Biochemist: Which surface of the target, a DUF523 domain-containing protein from the Bacteroidota/Chlorobiota group, does this 71-residue minibinder cover?

The target sequence is: MTDKDYLNNLRSPTIDNPLRILMSSCLAGTTCGYDGTSYGEYPSALKLLTYDNVKVAKFCPEDFSFGTPREMCDIHGGTGLDVLSGKAKVLTESGVDWTEGMIKASIKMLEFAQTEKIEIAVMMDTSGACGSQVIYDGNRFSENKKYQIGMGVCAAQLVKNGFKVISQRDIASLEIIYSKIDSTHILKNDFKDHHETDWYRNYFKS

The starting binder is: RKLKIKKGSLLEKKIEELRKENPKEWEELVEYFEKHILPKKDNDDEALDFFADMVIYYLGLEVYPEDFELV

Structural biologist: It covers a tyrosine-rich stretch from target Tyr34 to Pro43, a basic area around Lys145 and Arg169, and a patch containing Ile171, Phe191 and Trp199. All structures here are computed, and outcomes reflect predicted interface scores, not measured affinities.

Biochemist: The first mutant changes binder glutamate 62 to glutamine. What happens?

Structural biologist: Glu62, in a loop, rests against target Phe191 and Lys192 and hydrogen-bonds to the Lys192 backbone. The substitution is predicted to strengthen binding greatly, and it is kept. Gln62 retains those contacts and adds target Ile171. A neutral amide probably sits more easily than a carboxylate beside these hydrophobic residues, while still able to hydrogen-bond.

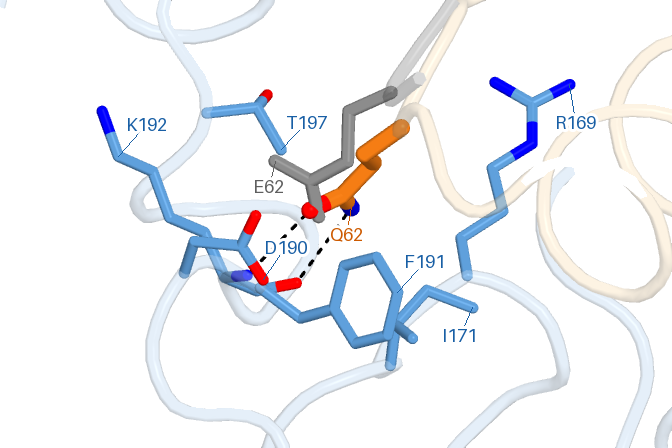
Binder glutamate 62 to glutamine, with the old side chain gray, the new one orange, and target residues including Ile171, Phe191 and Lys192 blue. Here and below, any dashes link polar atoms that lie close in one sampled model; the text goes by what most predictions agree on, which may be fewer bonds.

Biochemist: What about binder leucine 10 to phenylalanine?

Structural biologist: This loop leucine lies against target Asp198 and Trp199. By the score, the mutant is inferior to the best design so far, so leucine stays. Phe10 touches target Trp199 and Asn202 but leaves Asp198, suggesting that the larger, flat ring fits this helical surface less well.

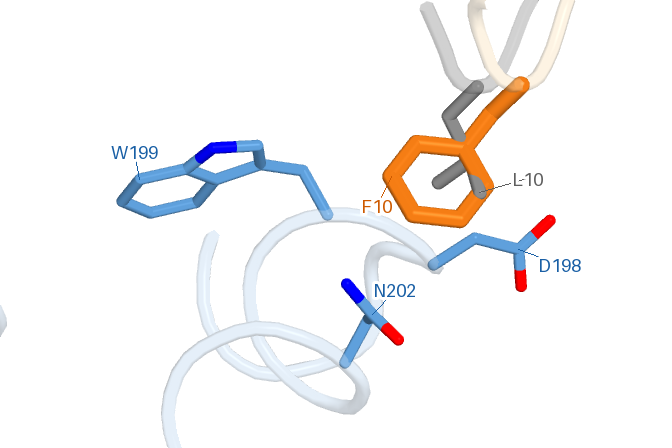
Binder leucine 10 to phenylalanine, beside target Asp198, Trp199 and Asn202.

Biochemist: Suppose binder glutamate 46 and glutamine 62 both change to tryptophan.

Structural biologist: Glu46, in helix 3, contacts and hydrogen-bonds to target Tyr39 and forms a salt bridge with Arg140. Gln62 meets target Ile171, Phe191 and Lys192. The pair is predicted to weaken binding sharply and is dropped. Trp46 touches target Tyr34 instead, while Trp62 keeps Ile171 but trades Phe191 and Lys192 for Arg169, His194 and Thr197. Binder Tyr64 shifts toward target His194, and binder Asp45 and Asp49 lose hydrogen bonds. The added bulk may unsettle the interface, though neither substitution is isolated.

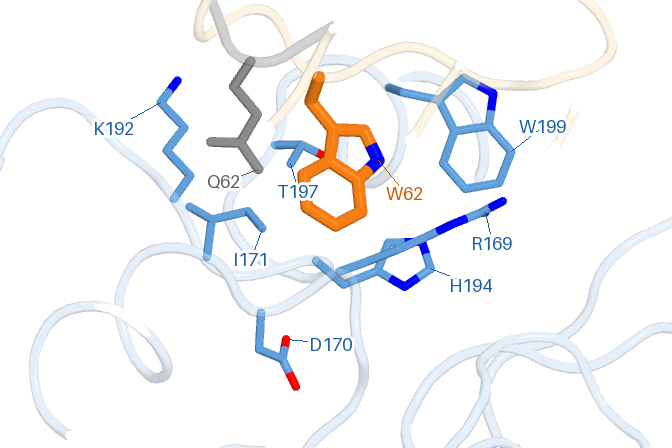
Binder glutamine 62 to tryptophan, near target Arg169, Ile171, His194 and Thr197.

Biochemist: And binder aspartate 45 to glutamine, with glutamine 62 to arginine?

Structural biologist: Asp45, in helix 3, hydrogen-bonds to target Tyr136 and pairs with Lys145, while Gln62 holds the backbone of target Lys192. This mutant is far inferior by the score and is set aside. Its placement on the target is too uncertain to describe contacts. Removing a salt bridge and putting a positive charge near a target lysine could each contribute.

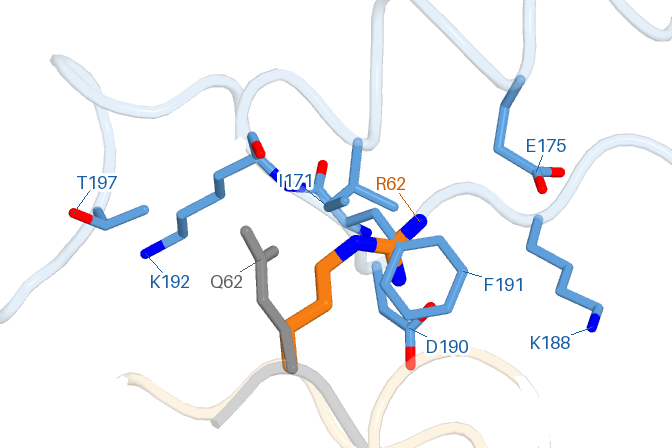
Binder glutamine 62 to arginine, overlaid on the earlier design's pose near target Ile171, Phe191 and Lys192.

Biochemist: How does binder glutamate 46 to leucine fare?

Structural biologist: Glu46 has its polar links to target Tyr39 and Arg140. Predicted binding is about unchanged, and glutamate stays. Leu46 loses both links but lies against target Tyr34 and Tyr39. Either hydrophobic contact compensates, or those links contribute little.

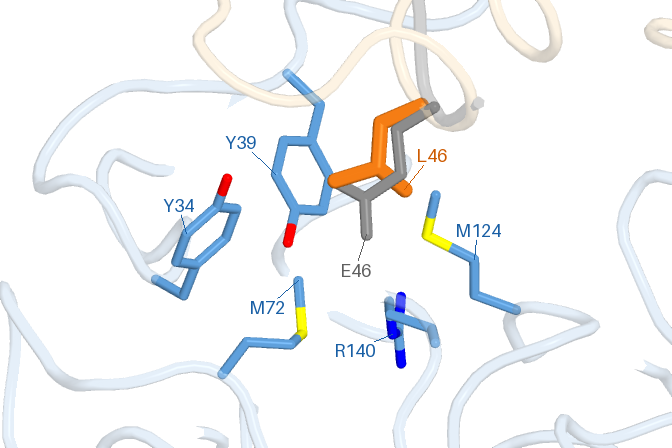
Binder glutamate 46 to leucine, with target Tyr34, Tyr39 and Arg140.

Biochemist: What does binder glutamate 66 to aspartate do?

Structural biologist: In the best design so far, this loop glutamate hydrogen-bonds to target Tyr147 and leans on Trp199. The mutant is superior by the score, so Asp66 is carried forward. It still touches target Trp199 and now directs its hydrogen bond there. With charge unchanged, the shorter reach presumably suits the indole better.

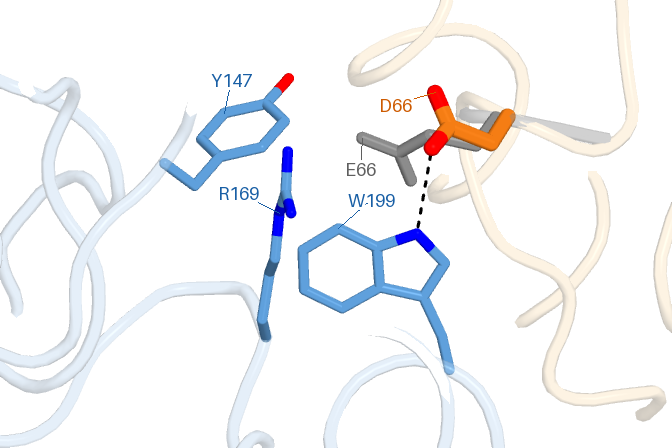
Binder glutamate 66 to aspartate, among target Tyr147, Arg169 and Trp199.

Biochemist: Take binder lysine 40 to histidine together with phenylalanine 50 to valine.

Structural biologist: Lys40, in a loop, hydrogen-bonds through its backbone to target Thr37. Phe50, in helix 3, covers target Gly40 through Pro43. Together the substitutions are predicted to strengthen binding, and both are retained. His40 keeps the backbone bond, and Val50 touches target Glu41 and Tyr42. Binder Ile37, Lys41 and Asp53 gain contacts with target Glu41, Ser38 and Ser44, respectively. The smaller valine may let its neighbours settle closer, but the credit cannot be divided.

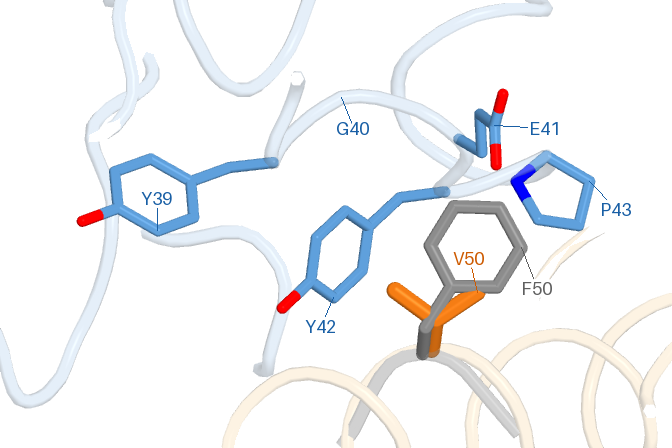
Binder phenylalanine 50 to valine, along target Tyr39 through Pro43.

Biochemist: What comes of binder tyrosine 57 to phenylalanine?

Structural biologist: Tyr57, in helix 3, sits against target Pro43, Ser44 and Lys47. The score is level with the best design so far, which keeps tyrosine. Phe57 makes the same contacts, so the hydroxyl appears dispensable.

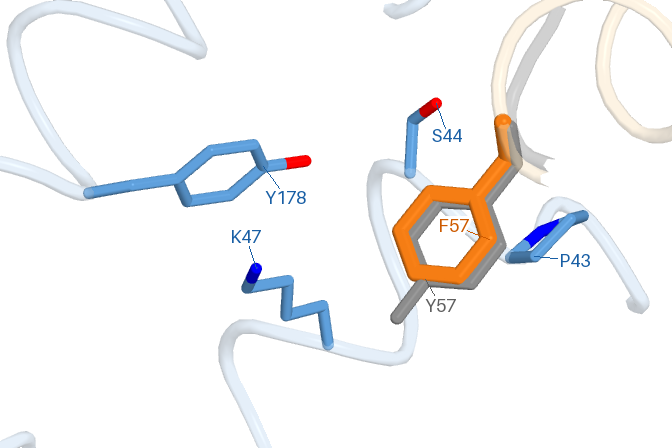
Binder tyrosine 57 to phenylalanine, beside target Pro43, Ser44 and Lys47.

Biochemist: And binder histidine 36 to arginine?

Structural biologist: His36, in helix 2, only grazes target Glu41. Modelled binding hardly moves, and histidine remains. Arg36 finds no lasting partner, as might be expected at the interface's edge. Binder Lys41 and Asp42 lose hydrogen bonds without evident cost.

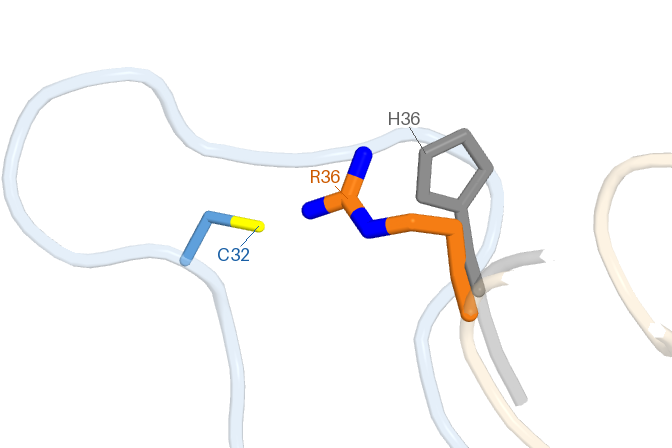
Binder histidine 36 to arginine, with target Cys32.

Biochemist: What about binder glutamate 46 to tyrosine?

Structural biologist: In the best design so far, Glu46 simply rests on target Tyr39. The two designs are comparable by the score, so tyrosine is not adopted. It reaches target Met72 and Met124 and hydrogen-bonds to Arg140, but binder Ile37, Lys41 and Asp42 lose contacts. Gains and losses may cancel.

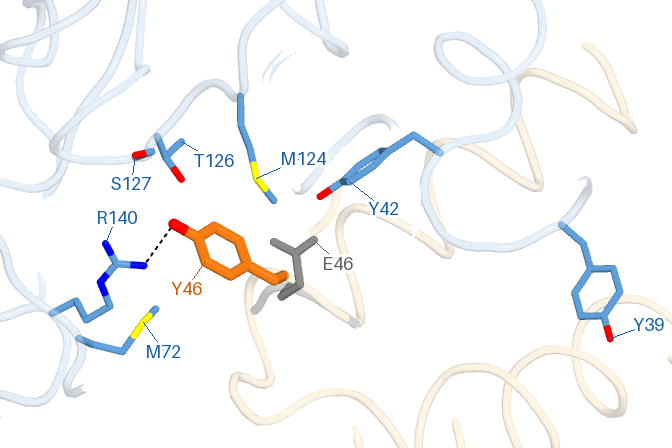
Binder glutamate 46 to tyrosine, near target Tyr39, Met72, Met124 and Arg140.

Biochemist: Consider binder lysine 41 to tyrosine plus glutamate 46 to glutamine.

Structural biologist: Lys41, in a loop, hydrogen-bonds to the backbone of target Ser38 and Tyr39, and Glu46 touches that same tyrosine. No clear change in binding is predicted, and neither substitution is kept. Binder Tyr41 meets target Thr30 and hydrogen-bonds to target Glu41, perhaps replacing what the lysine supplies. Gln46 merely brushes the target.

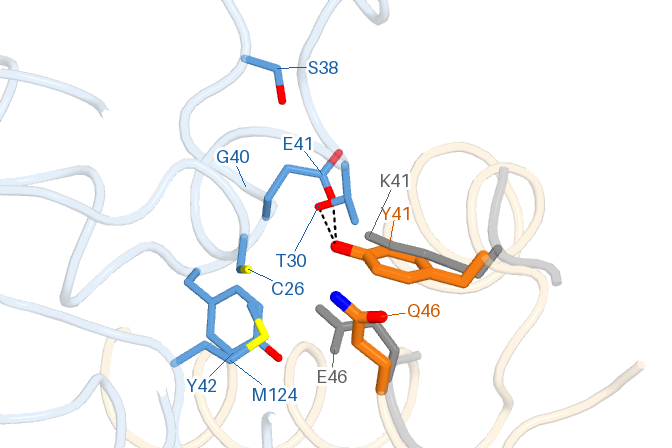
Binder lysine 41 to tyrosine and glutamate 46 to glutamine, with target Thr30, Ser38, Glu41 and Tyr42.

Biochemist: How about binder aspartate 42 to valine?

Structural biologist: This loop aspartate makes a backbone hydrogen bond to target Asp35, with their negative charges close together. The mutant scores about the same, leaving aspartate in place. Val42 removes the like-charge pairing and touches target Tyr34 and Asp35. However, the backbone bond disappears, as does the one from binder Tyr64 to target Asp198, possibly offsetting that relief.

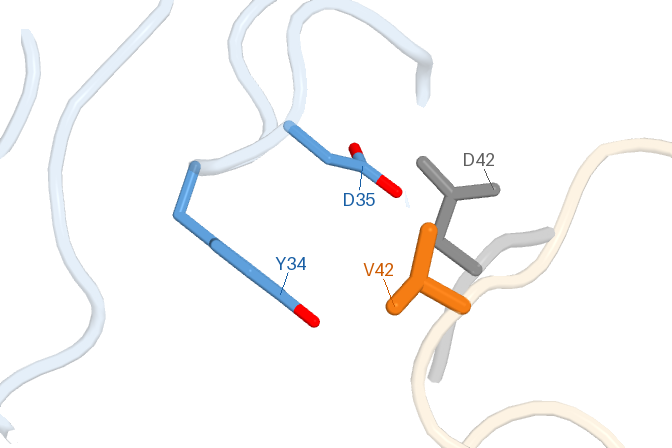
Binder aspartate 42 to valine, beside target Tyr34 and Asp35.

Biochemist: What happens with binder glutamate 46 to lysine?

Structural biologist: Glu46 lies against target Tyr39. Reversing its charge leaves predicted binding much as it is, so the design is unchanged. Lys46 touches target Met124, and binder Lys41 gains a salt bridge to target Glu41, while binder Asp42 and Tyr64 lose hydrogen bonds. A negative charge at position 46 seems unnecessary.

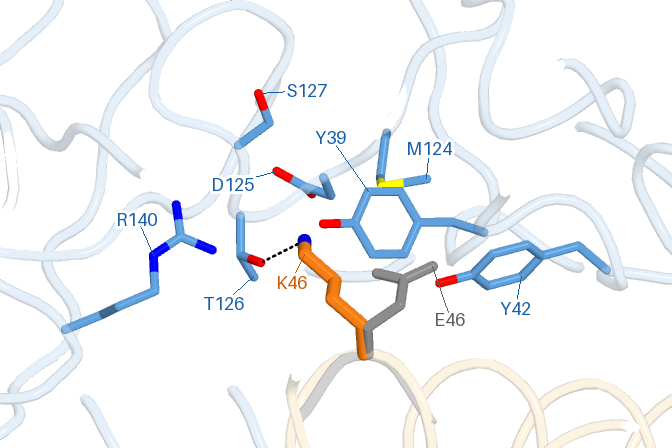
Binder glutamate 46 to lysine, near target Tyr39, Met124 and Arg140.

Biochemist: And binder glycine 60 to glutamine?

Structural biologist: Gly60, in a loop, scarcely reaches target Phe191. The mutant is neither superior nor inferior by the score, and glycine stays. Gln60 lies against target Lys188 and Phe191, hydrogen-bonding to the lysine. Other contacts come and go elsewhere, and they do not clearly explain why this addition brings no benefit.

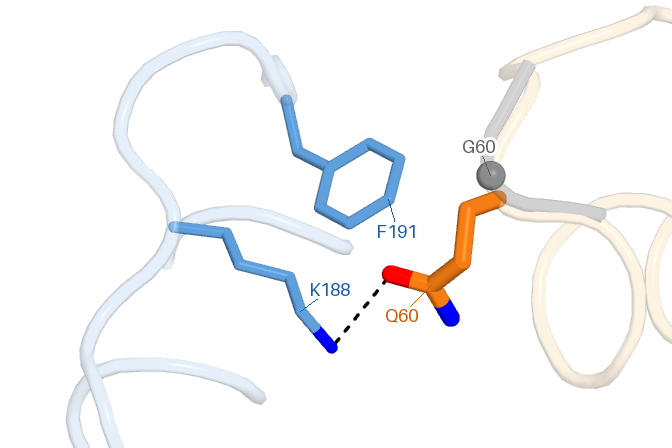
Binder glycine 60 to glutamine, beside target Lys188 and Phe191.

Biochemist: What does binder glutamate 46 to glutamine do alone?

Structural biologist: The glutamate's partner is again target Tyr39. The score is essentially tied, so Glu46 remains. Gln46 only skims target Tyr42 and Met124, while binder Lys41 pairs with target Glu41. The contact between position 46 and the target is probably worth little.

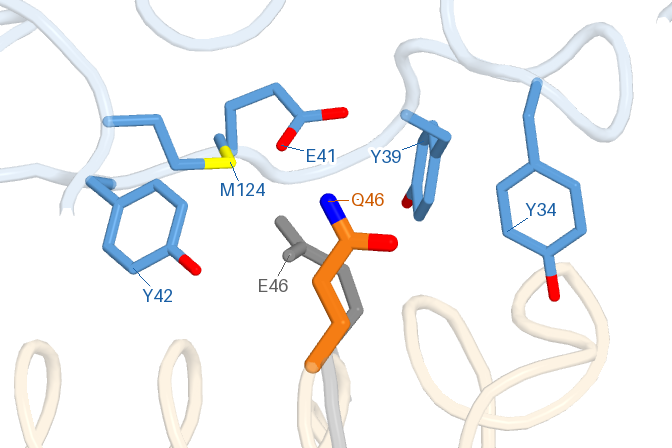
Binder glutamate 46 to glutamine, with target Tyr39, Tyr42 and Met124.

Biochemist: How does binder asparagine 43 to glutamine compare?

Structural biologist: Asn43, in a loop, leans on target Tyr34. Binding is expected to be similar, and asparagine is retained. The longer amide reaches target Phe141 instead, apparently an even exchange of aromatic neighbours, although binder Asp42 loses its backbone bond.

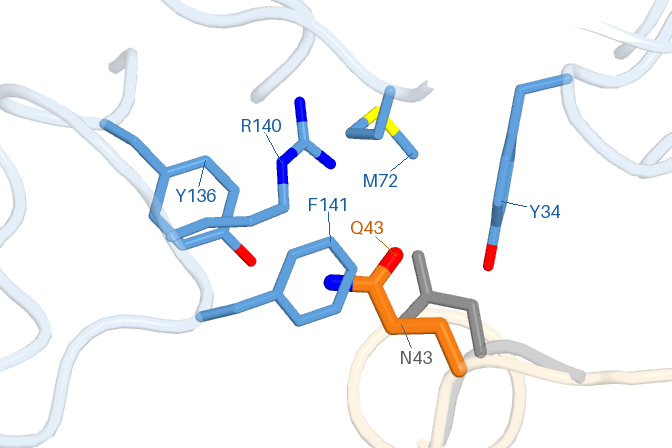
Binder asparagine 43 to glutamine, near target Tyr34 and Phe141.

Biochemist: And binder glutamate 46 to arginine?

Structural biologist: Glu46 still contacts target Tyr39. This mutant roughly matches the best design so far by the score and is not taken forward. Arg46 makes only glancing contact with target Tyr42 and Met124, while binder Lys41 gains a salt bridge and Asp42 loses its backbone bond. Position 46 appears largely indifferent to charge.

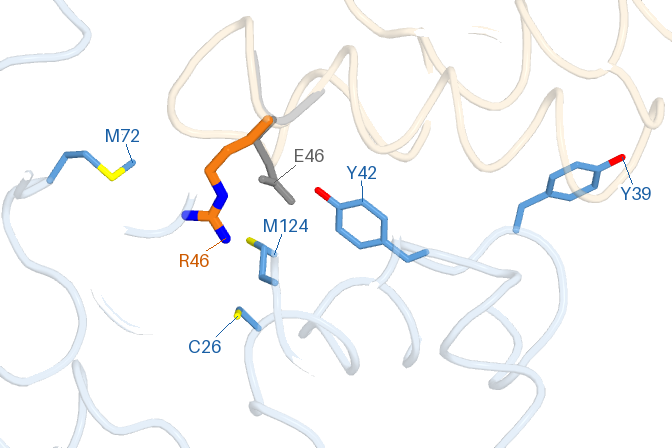
Binder glutamate 46 to arginine, among target Tyr39, Tyr42 and Met124.

Biochemist: Which design is best overall?

Structural biologist: It combines lysine 40 to histidine, phenylalanine 50 to valine, glutamate 62 to glutamine and glutamate 66 to aspartate. It is far superior to the start by the score, and its interface is confidently predicted.

Its sequence is: RKLKIKKGSLLEKKIEELRKENPKEWEELVEYFEKHILPHKDNDDEALDVFADMVIYYLGLQVYPDDFELV

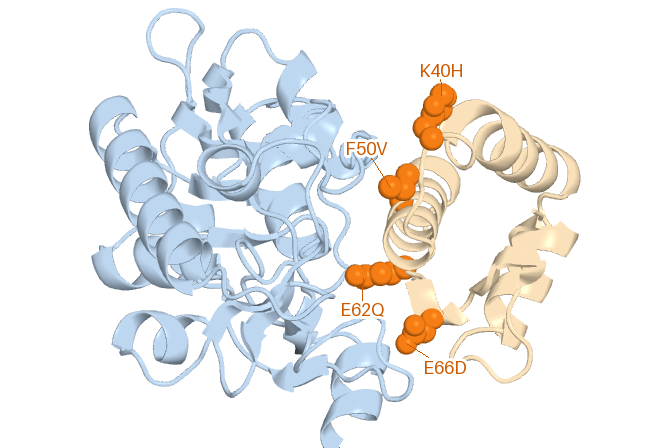
The final complex, with the target pale blue, the binder pale orange, and side chains that differ from the start as orange spheres.

Biochemist: So what does this target want from a binder?

Structural biologist: The predictions favor neutral glutamine at binder position 62, against target Ile171, Phe191 and Lys192. Beside target Trp199, they prefer aspartate to glutamate at binder position 66 and leucine to phenylalanine at 10. Binder His40 and the compact Val50 are favored as a pair.

Helix 3 supplies much of the modelled interface. Binder Asp45 and Asp49 pair with target Lys145 and Arg169, binder Ile56 covers target Ile171 and Phe191, and aromatic rings at 57 and 58 meet target Pro43. Those roles rest mainly on contacts, not isolated substitutions.

Binder position 46 accepts acidic, basic, amide, leucine or tyrosine side chains without gain, and the substitutions at 36, 41, 42, 43 and 60 make little difference. The predictions argue against tryptophans at both 46 and 62, and against Arg62 combined with loss of Asp45. Both pairs replace Gln62 with something larger, so a modest, uncharged side chain that can hydrogen-bond looks the safest choice there.